Interviewer: The target is a type IV Mrr domain-containing restriction endonuclease from Sulfurovum sp. AS07-7, possibly just one domain of it. Its sequence is: MKELVELLAKKGIVFKSLKSIDASKLKSRKKIDIYIGVDLKNSYCALFQIYKKSRFIKKDANEVVELVQRLETFNESKIKFRYIIIKSPICSKAKLFLEENDFKVVEKIDAVS

The starting design is a 78-residue minibinder: QREREERIARRVFRQYANLMSETLREIRRQGRPDPEEMEDLKNLFEQLEYLYEKYYDFLKGSRLFHRLFRAYRRIFGQ

How does it sit?

Designer: The complexes are computer models, so every structure and binding outcome here is predicted rather than measured. Two binder helices lie against a target helix and the loop and strand that follow it. On the first, Val12, Gln15 and Tyr16 gather around target Val14, and Tyr16 hydrogen-bonds to the backbone of target Phe15. On the second, Glu36 forms a salt bridge with target Lys19, while Gln47 and Tyr50 meet target Val5 and Glu6. Each step makes replacements in the reference, the best binder so far, and is judged against it.

Interviewer: Take threonine in place of Ile8, which grazes target Ala9 through Gly12, and phenylalanine in place of Gln47, which rests on target Val5. What are they likely to do to binding?

Designer: Likely enhance it, and this becomes the reference. Phe47 spreads across target Lys2, Val5 and Glu6, and Thr8 meets target Lys10. The pose shifts, bringing binder Arg11 and Val12 to that lysine too. The ring plausibly covers the target helix better than a polar amide, though the replacements share the credit.

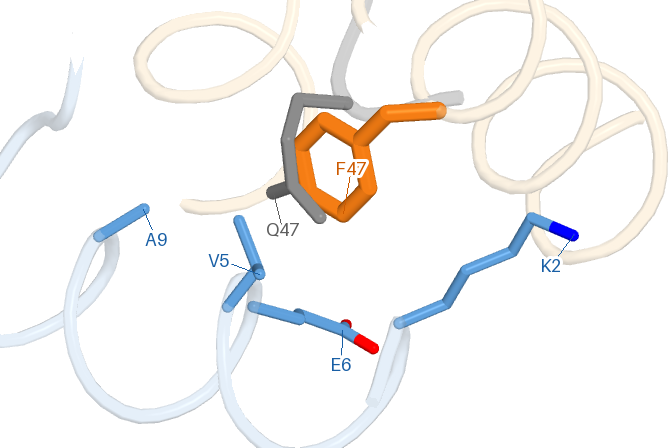
Phenylalanine in place of Gln47 by target Lys2, Val5, Glu6 and Ala9, with the old side chain gray, the new one orange and target residues blue. In every panel, a dashed line is a polar contact in that particular model; some don't hold up in repeat predictions, and the text doesn't count them.

Interviewer: Next come leucine in place of Gln15, which touches target Val14, and glutamine in place of Asn43, which has no steady contact. Does the pair favour binding or disfavour it?

Designer: Neither, the prediction suggests, so the reference stays. Leu15 keeps the same contact, and Gln43 reaches the backbone of target Leu18 with a hydrogen bond, to no net benefit.

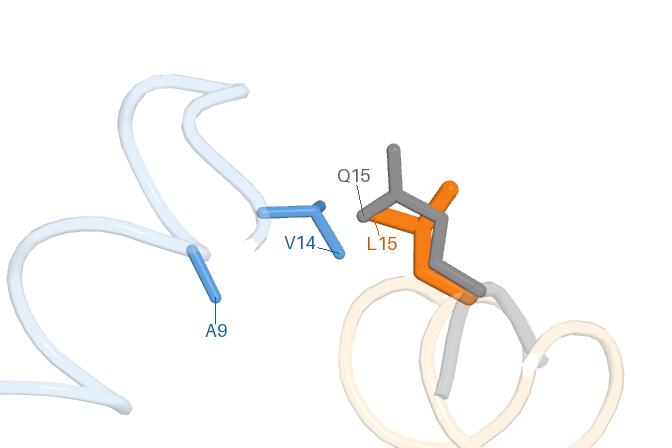
Leucine in place of Gln15, with target Ala9 and Val14.

Interviewer: I'd welcome your opinion on valine in place of Thr23, which is off the interface, with histidine in place of Asp40, which brushes target Lys16 and Ser17. Is affinity pushed up or down?

Designer: Down, as modelled. Val23 touches nothing on the target. His40 hydrogen-bonds to the backbone of target Lys16, but binder Leu19 loses target Leu40. Giving up a negative charge beside a lysine-rich strand may be the cost.

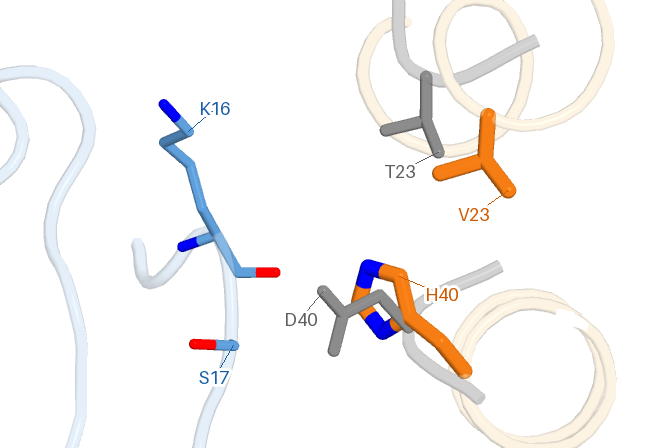
Histidine in place of Asp40 and valine in place of Thr23, with target Lys16 and Ser17.

Interviewer: Suppose we had alanine in place of Leu19, which lies against target Lys16 and Leu40, and glutamate in place of Arg28, which makes no steady contact. Would this be a poorer binder?

Designer: Yes, a far poorer one is predicted. Ala19 retains target Leu40 but loses Lys16, and Glu28 stays off the target. A methyl group probably leaves too much space unfilled, although the charge reversal could contribute.

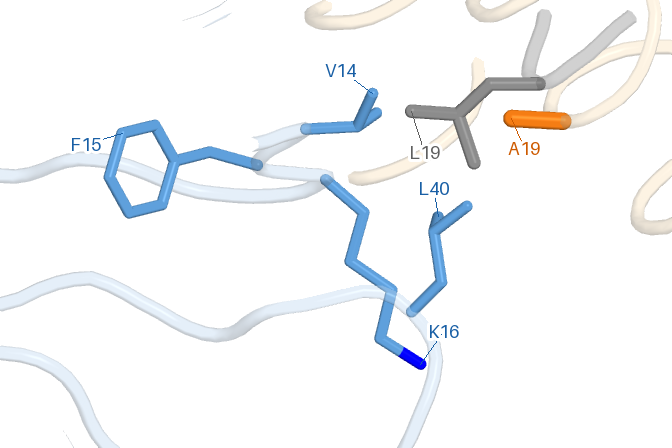
Alanine in place of Leu19, with target Val14, Phe15, Lys16 and Leu40.

Interviewer: Consider threonine in place of Asp34, a loop residue clear of the target, with histidine in place of Asp40, again beside target Lys16 and Ser17. Is that deleterious to binding?

Designer: Yes, severely so in the model. His40 bonds to the backbone of target Lys16 and leans on Ser17, while Thr34 makes no contact. These contacts don't explain so large a drop.

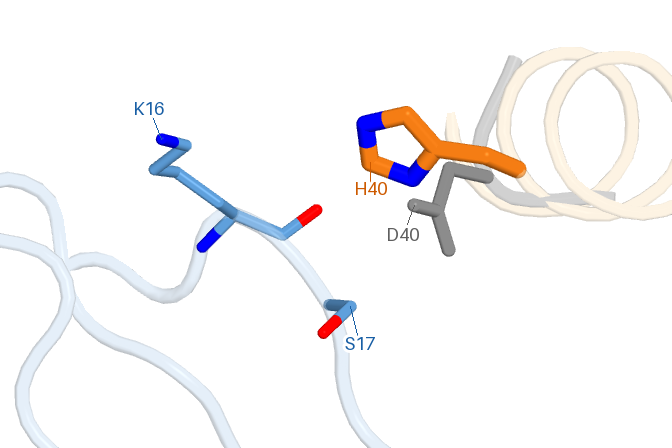
Histidine in place of Asp40, with target Lys16 and Ser17.

Interviewer: What about tyrosine in place of Arg4, which skims target Ser113, and arginine in place of Lys54, which has a salt bridge to target Glu6? What's the likely effect?

Designer: They likely diminish binding. Tyr4 finds no steady partner. Arg54 preserves the bridge but comes close to target Lys10, so repulsion between positive charges may be involved.

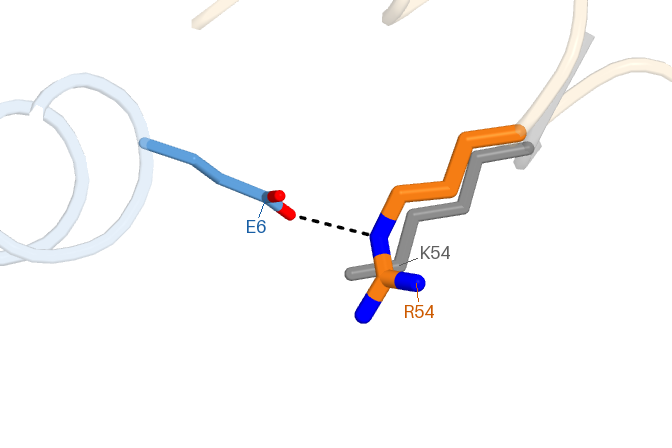
Arginine in place of Lys54, with target Glu6.

Interviewer: Now lysine in place of Arg11, which hydrogen-bonds to the backbone of target Ala9 and Lys10, and methionine in place of Lys54, the partner of target Glu6. Favourable or unfavourable?

Designer: Very unfavourable, by prediction. Lys11 loses those bonds, and Met54 touches target Glu6 without a salt bridge. The pose shifts, taking binder Thr8 and Val12 off target Lys10. Arginine's branched tip can engage neighbouring carbonyls at a helix end in a way lysine may not match, but either loss could be responsible.

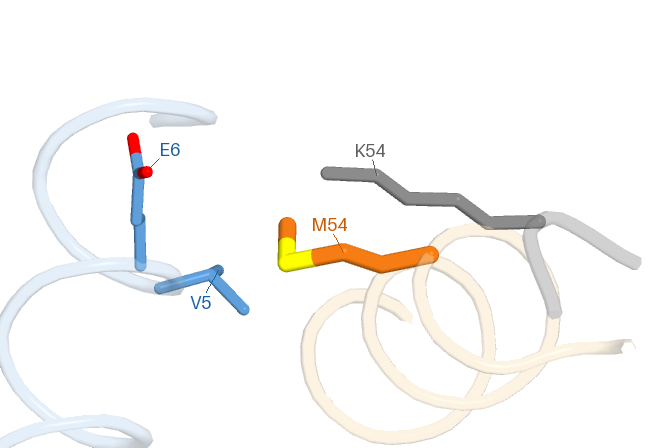
Methionine in place of Lys54, with target Val5 and Glu6.

Interviewer: How do you see glutamine in place of Asn43, which has no steady contact, with isoleucine in place of Leu44, which grazes target Phe15? Does affinity go up or down?

Designer: Up, the model says, and both enter the reference. Gln43 lies against target Leu18 and hydrogen-bonds to its backbone, Ile44 brushes target Lys16, and binder Asp40 gains a hydrogen bond to target Ser17. Binder Leu19 lets go of target Leu40. Glutamine's extra reach seems useful, but it brought no gain alongside Leu15, so Ile44 may help seat this helix.

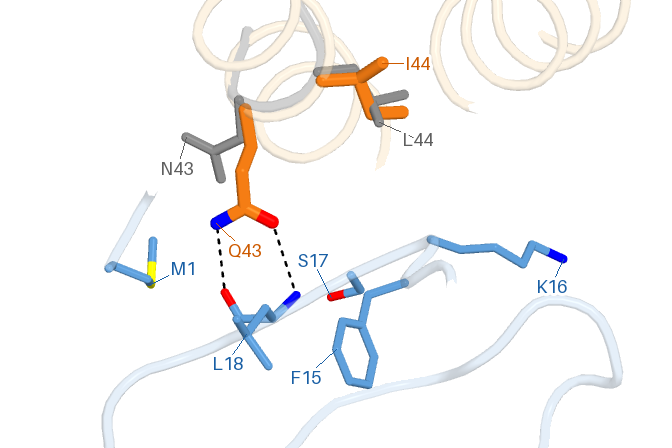
Glutamine in place of Asn43 and isoleucine in place of Leu44, with target Met1 and Phe15 through Leu18.

Interviewer: Suppose tryptophan were in place of Val12, which nestles against target Ala9 and Lys10, and valine in place of Asp40, now bonded to target Ser17. Would binding be poorer?

Designer: Yes, predicted to be much poorer. The model can't place the binder reliably, so there are no new contacts to read. Tryptophan is probably too bulky so close to the target helix, and valine's side chain can't hydrogen-bond.

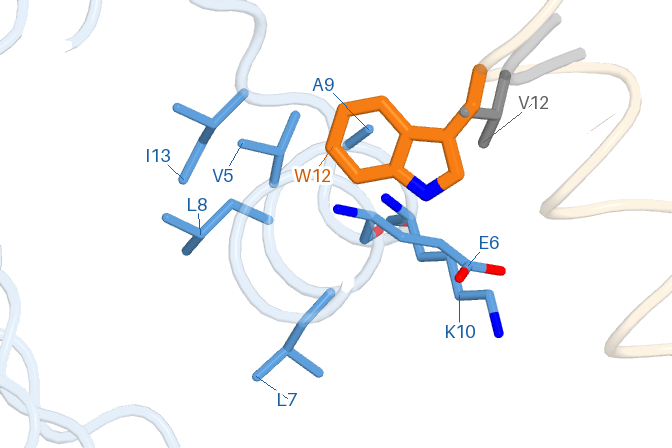
Tryptophan in place of Val12, laid onto the earlier design's pose, with target Val5 through Lys10 and Ile13.

Interviewer: Is it deleterious to have leucine in place of Gln15, on target Val14, together with histidine in place of Asp40, the partner of target Ser17?

Designer: Yes, it's computed to be deleterious. Leu15 keeps its contact, but His40 rests on target Lys16 without the serine hydrogen bond. Binder Glu36 loses its salt bridge, and Gln43 no longer nestles against target Leu18. I suspect the ring unsettles this stretch.

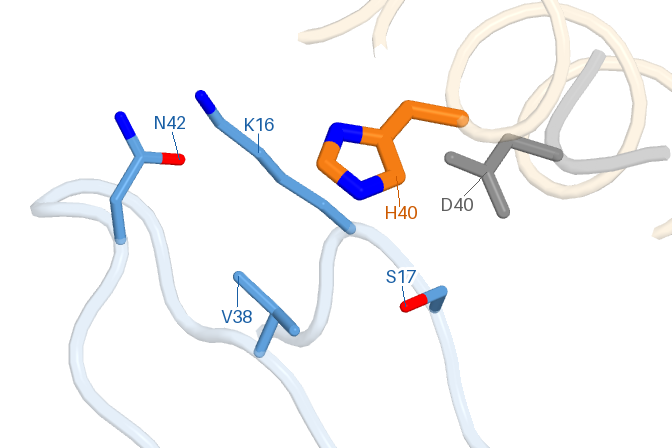
Histidine in place of Asp40, with target Lys16, Ser17, Val38 and Asn42.

Interviewer: Take glutamate in place of Asp40 and methionine in place of Lys54, the residues bonded to target Ser17 and Glu6 respectively. What's that likely to do?

Designer: Likely diminish binding sharply. Glu40 has no steady contact, and Met54 touches target Glu6 and Lys10 with no salt bridge. The pose shifts much as in the earlier step with Met54, which casts suspicion on the methionine. Glutamate's failure to engage also suggests that length matters at position 40.

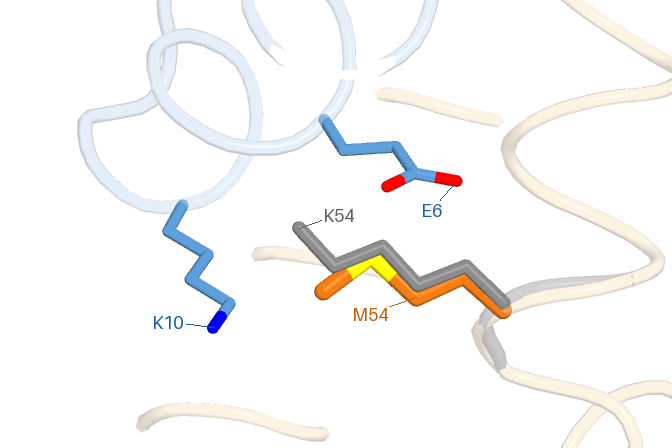
Methionine in place of Lys54, with the old binder laid onto the new pose, by target Glu6 and Lys10.

Interviewer: Does leucine in place of Gln15, against target Val14, favour binding when paired with serine in place of Gly77, a loop residue off the interface?

Designer: It seems neutral in the prediction, and neither is kept. Leu15 still meets target Val14, Ser77 makes no contact, and binder Tyr16 adds target Ala9. Position 15 apparently accepts either a polar or a greasy side chain of this size.

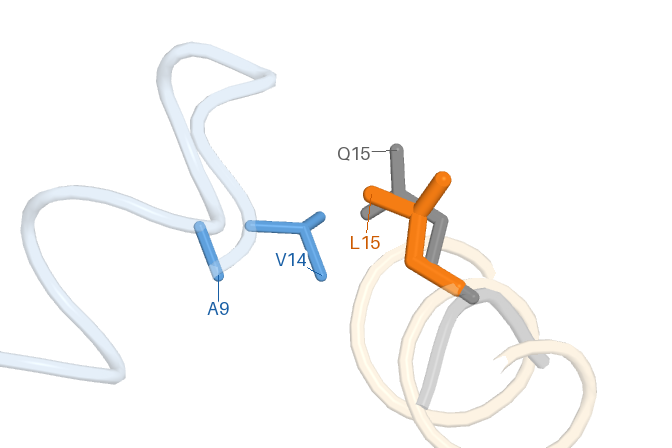
Leucine in place of Gln15, with target Ala9 and Val14.

Interviewer: Your opinion, please, on methionine in place of both Val12 and Tyr16. The valine touches target Ala9 and Lys10; the tyrosine touches target Val5 and Val14 and bonds to the Phe15 backbone. Up or down?

Designer: Predicted affinity goes far down, and no trustworthy placement emerges. Methionine lacks tyrosine's ring and hydroxyl, and may be too long for valine's spot. The two effects can't be separated.

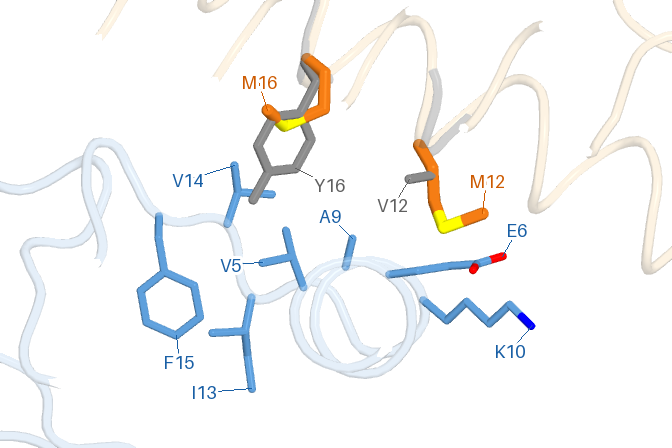
Methionine in place of both Tyr16 and Val12, with target Val5, Glu6, Ala9, Lys10 and Ile13 through Phe15.

Interviewer: Suppose histidine were in place of Asp40, at target Ser17, and arginine in place of Lys42, which has no steady contact. A poorer binder?

Designer: Yes, a poorer one is expected. Arg42 stays off the target, and His40 touches target Ser17 without hydrogen-bonding. Again binder Glu36 loses its bridge and Gln43 loosens from target Leu18. Every pairing with His40 has fallen behind, which points to the histidine.

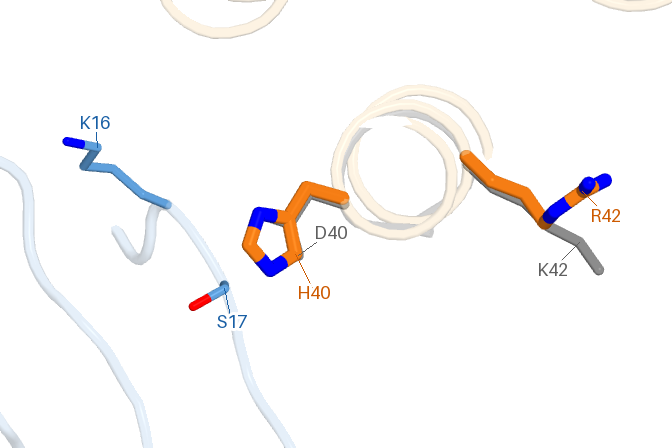
Histidine in place of Asp40 and arginine in place of Lys42, with target Lys16 and Ser17.

Interviewer: Is tyrosine in place of both Phe47 and Lys54 deleterious? The first covers target Lys2, Val5 and Glu6, and the second pairs with that glutamate.

Designer: Yes, highly deleterious as computed, leaving the binder's position uncertain. Tyr54 can't supply the positive charge, and an added hydroxyl at 47 may be hard to accommodate against the helix.

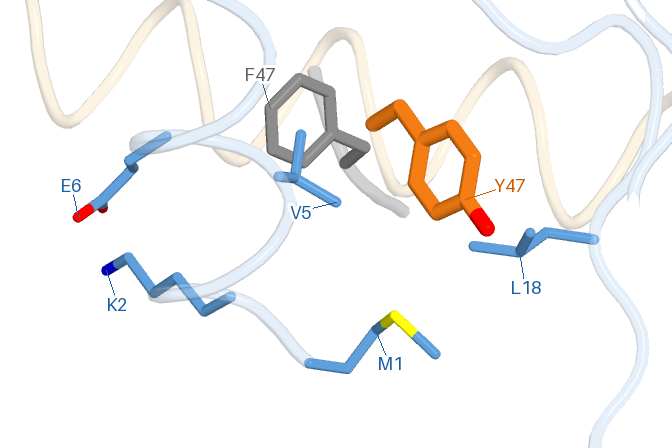
Tyrosine in place of Phe47, with target Met1, Lys2, Val5, Glu6 and Leu18.

Interviewer: Then methionine in place of Tyr16, which spans target Val5, Val14 and Phe15, and glutamine in place of Asp40, at target Ser17. What's likely to happen to binding?

Designer: It likely diminishes greatly, with no dependable model of the complex. Both variants carrying Met16 end this way, suggesting that the tyrosine is an anchor, though glutamine also alters length and charge at 40.

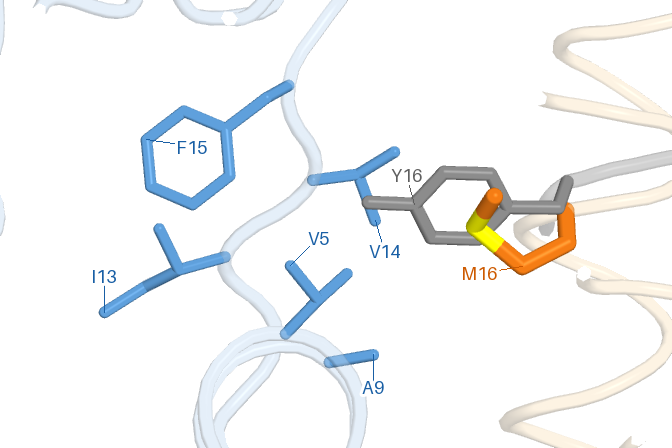
Methionine in place of Tyr16, with target Val5, Ala9 and Ile13 through Phe15.

Interviewer: Consider threonine in place of Glu36, which bridges to target Lys19, and tryptophan in place of Tyr50, which touches target Lys2 and hydrogen-bonds to Glu6. Do they favour binding or disfavour it?

Designer: Neither, by the model's account, so the reference stands. Thr36 gives up the bridge, while Trp50 covers target Lys2, Glu3 and Glu6 without the hydrogen bond. Either those bonds contribute little or the broader ring compensates.

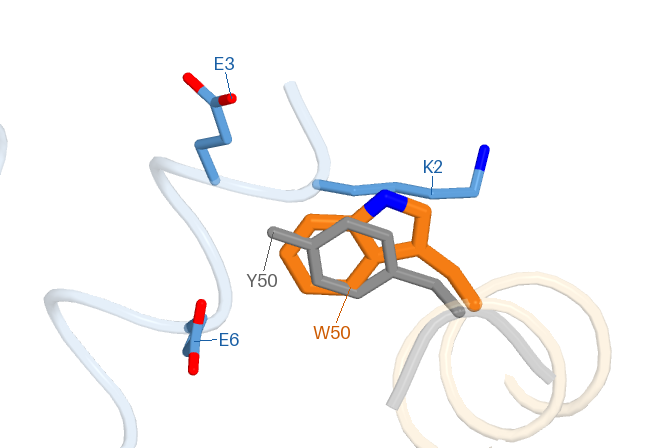
Tryptophan in place of Tyr50, with target Lys2, Glu3 and Glu6.

Interviewer: And your view of tryptophan in place of Tyr16, bonded to the target Phe15 backbone, with glutamine in place of Glu36, the partner of target Lys19? Affinity up or down?

Designer: Steeply down in the prediction, which settles on no credible arrangement. Since losing the Glu36 bridge was tolerated in the previous step, tryptophan is the likelier cause. An aromatic ring alone seems insufficient without tyrosine's shape and hydroxyl.

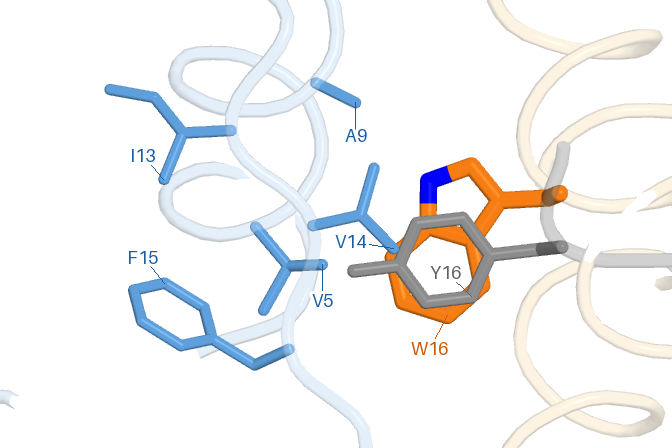
Tryptophan in place of Tyr16, with target Val5, Ala9 and Ile13 through Phe15.

Interviewer: Suppose alanine were in place of Val12, against target Ala9 and Lys10, and phenylalanine in place of Leu51, against target Glu6. Would the binder be poorer?

Designer: Yes, far poorer as modelled. Ala12 keeps target Ala9 but loses Lys10. Phe51 still meets target Glu6, while binder Phe47 leaves that residue and picks up target Met1. Alanine may underfill its site, and the new ring may crowd its neighbour.

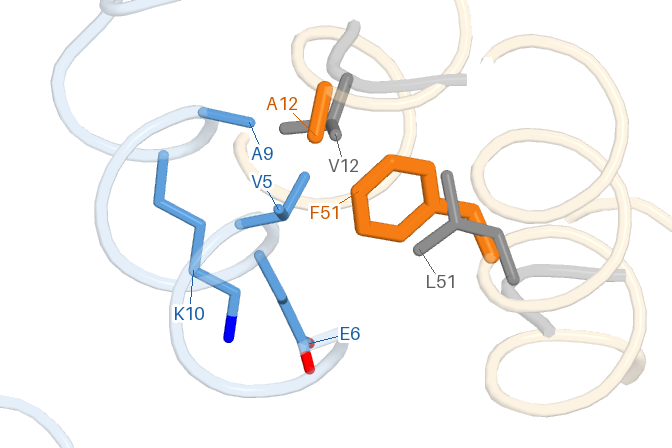
Alanine in place of Val12 and phenylalanine in place of Leu51, with target Val5, Glu6, Ala9 and Lys10.

Interviewer: Which design comes out best overall?

Designer: The one with threonine in place of Ile8, glutamine in place of Asn43, isoleucine in place of Leu44 and phenylalanine in place of Gln47. It is predicted to bind far better than the start, with a confidently modelled interface. Its sequence is: QREREERTARRVFRQYANLMSETLREIRRQGRPDPEEMEDLKQIFEFLEYLYEKYYDFLKGSRLFHRLFRAYRRIFGQ

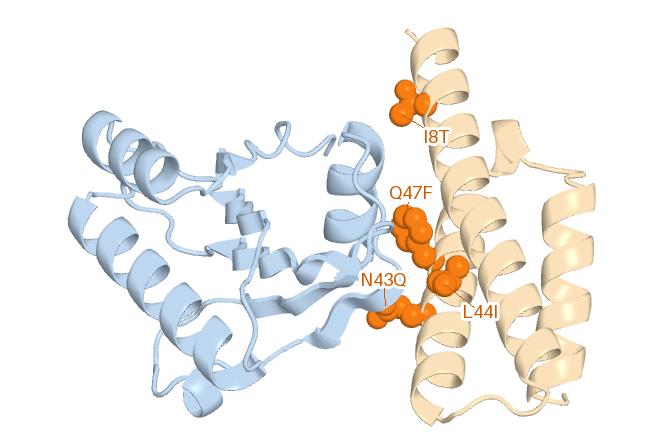
The whole final complex, with the target pale blue, the binder pale orange and side chains that differ from the start as orange spheres.

Interviewer: So what does this target want from a binder?

Designer: Replacements came in pairs, so individual roles are inferred. On the binder's first helix, the predictions favour Thr8, Arg11 and a compact Val12 around target Ala9 and Lys10, Tyr16 reaching the target Phe15 backbone, and leucine's bulk at 19 against target Lys16.

On the second, they favour a short, acidic Asp40 at target Ser17 and Gln43 at the target Leu18 backbone, accompanied by Ile44. Phe47 covers target Val5, while Tyr50, Leu51, Lys54 and the adjoining Tyr55 surround target Glu6.

Positions 15, 36 and 50 appear more forgiving. The predictions argue against resizing Val12, shrinking Leu19, or replacing Arg11, Tyr16, Asp40 or Lys54, even with a close chemical relative.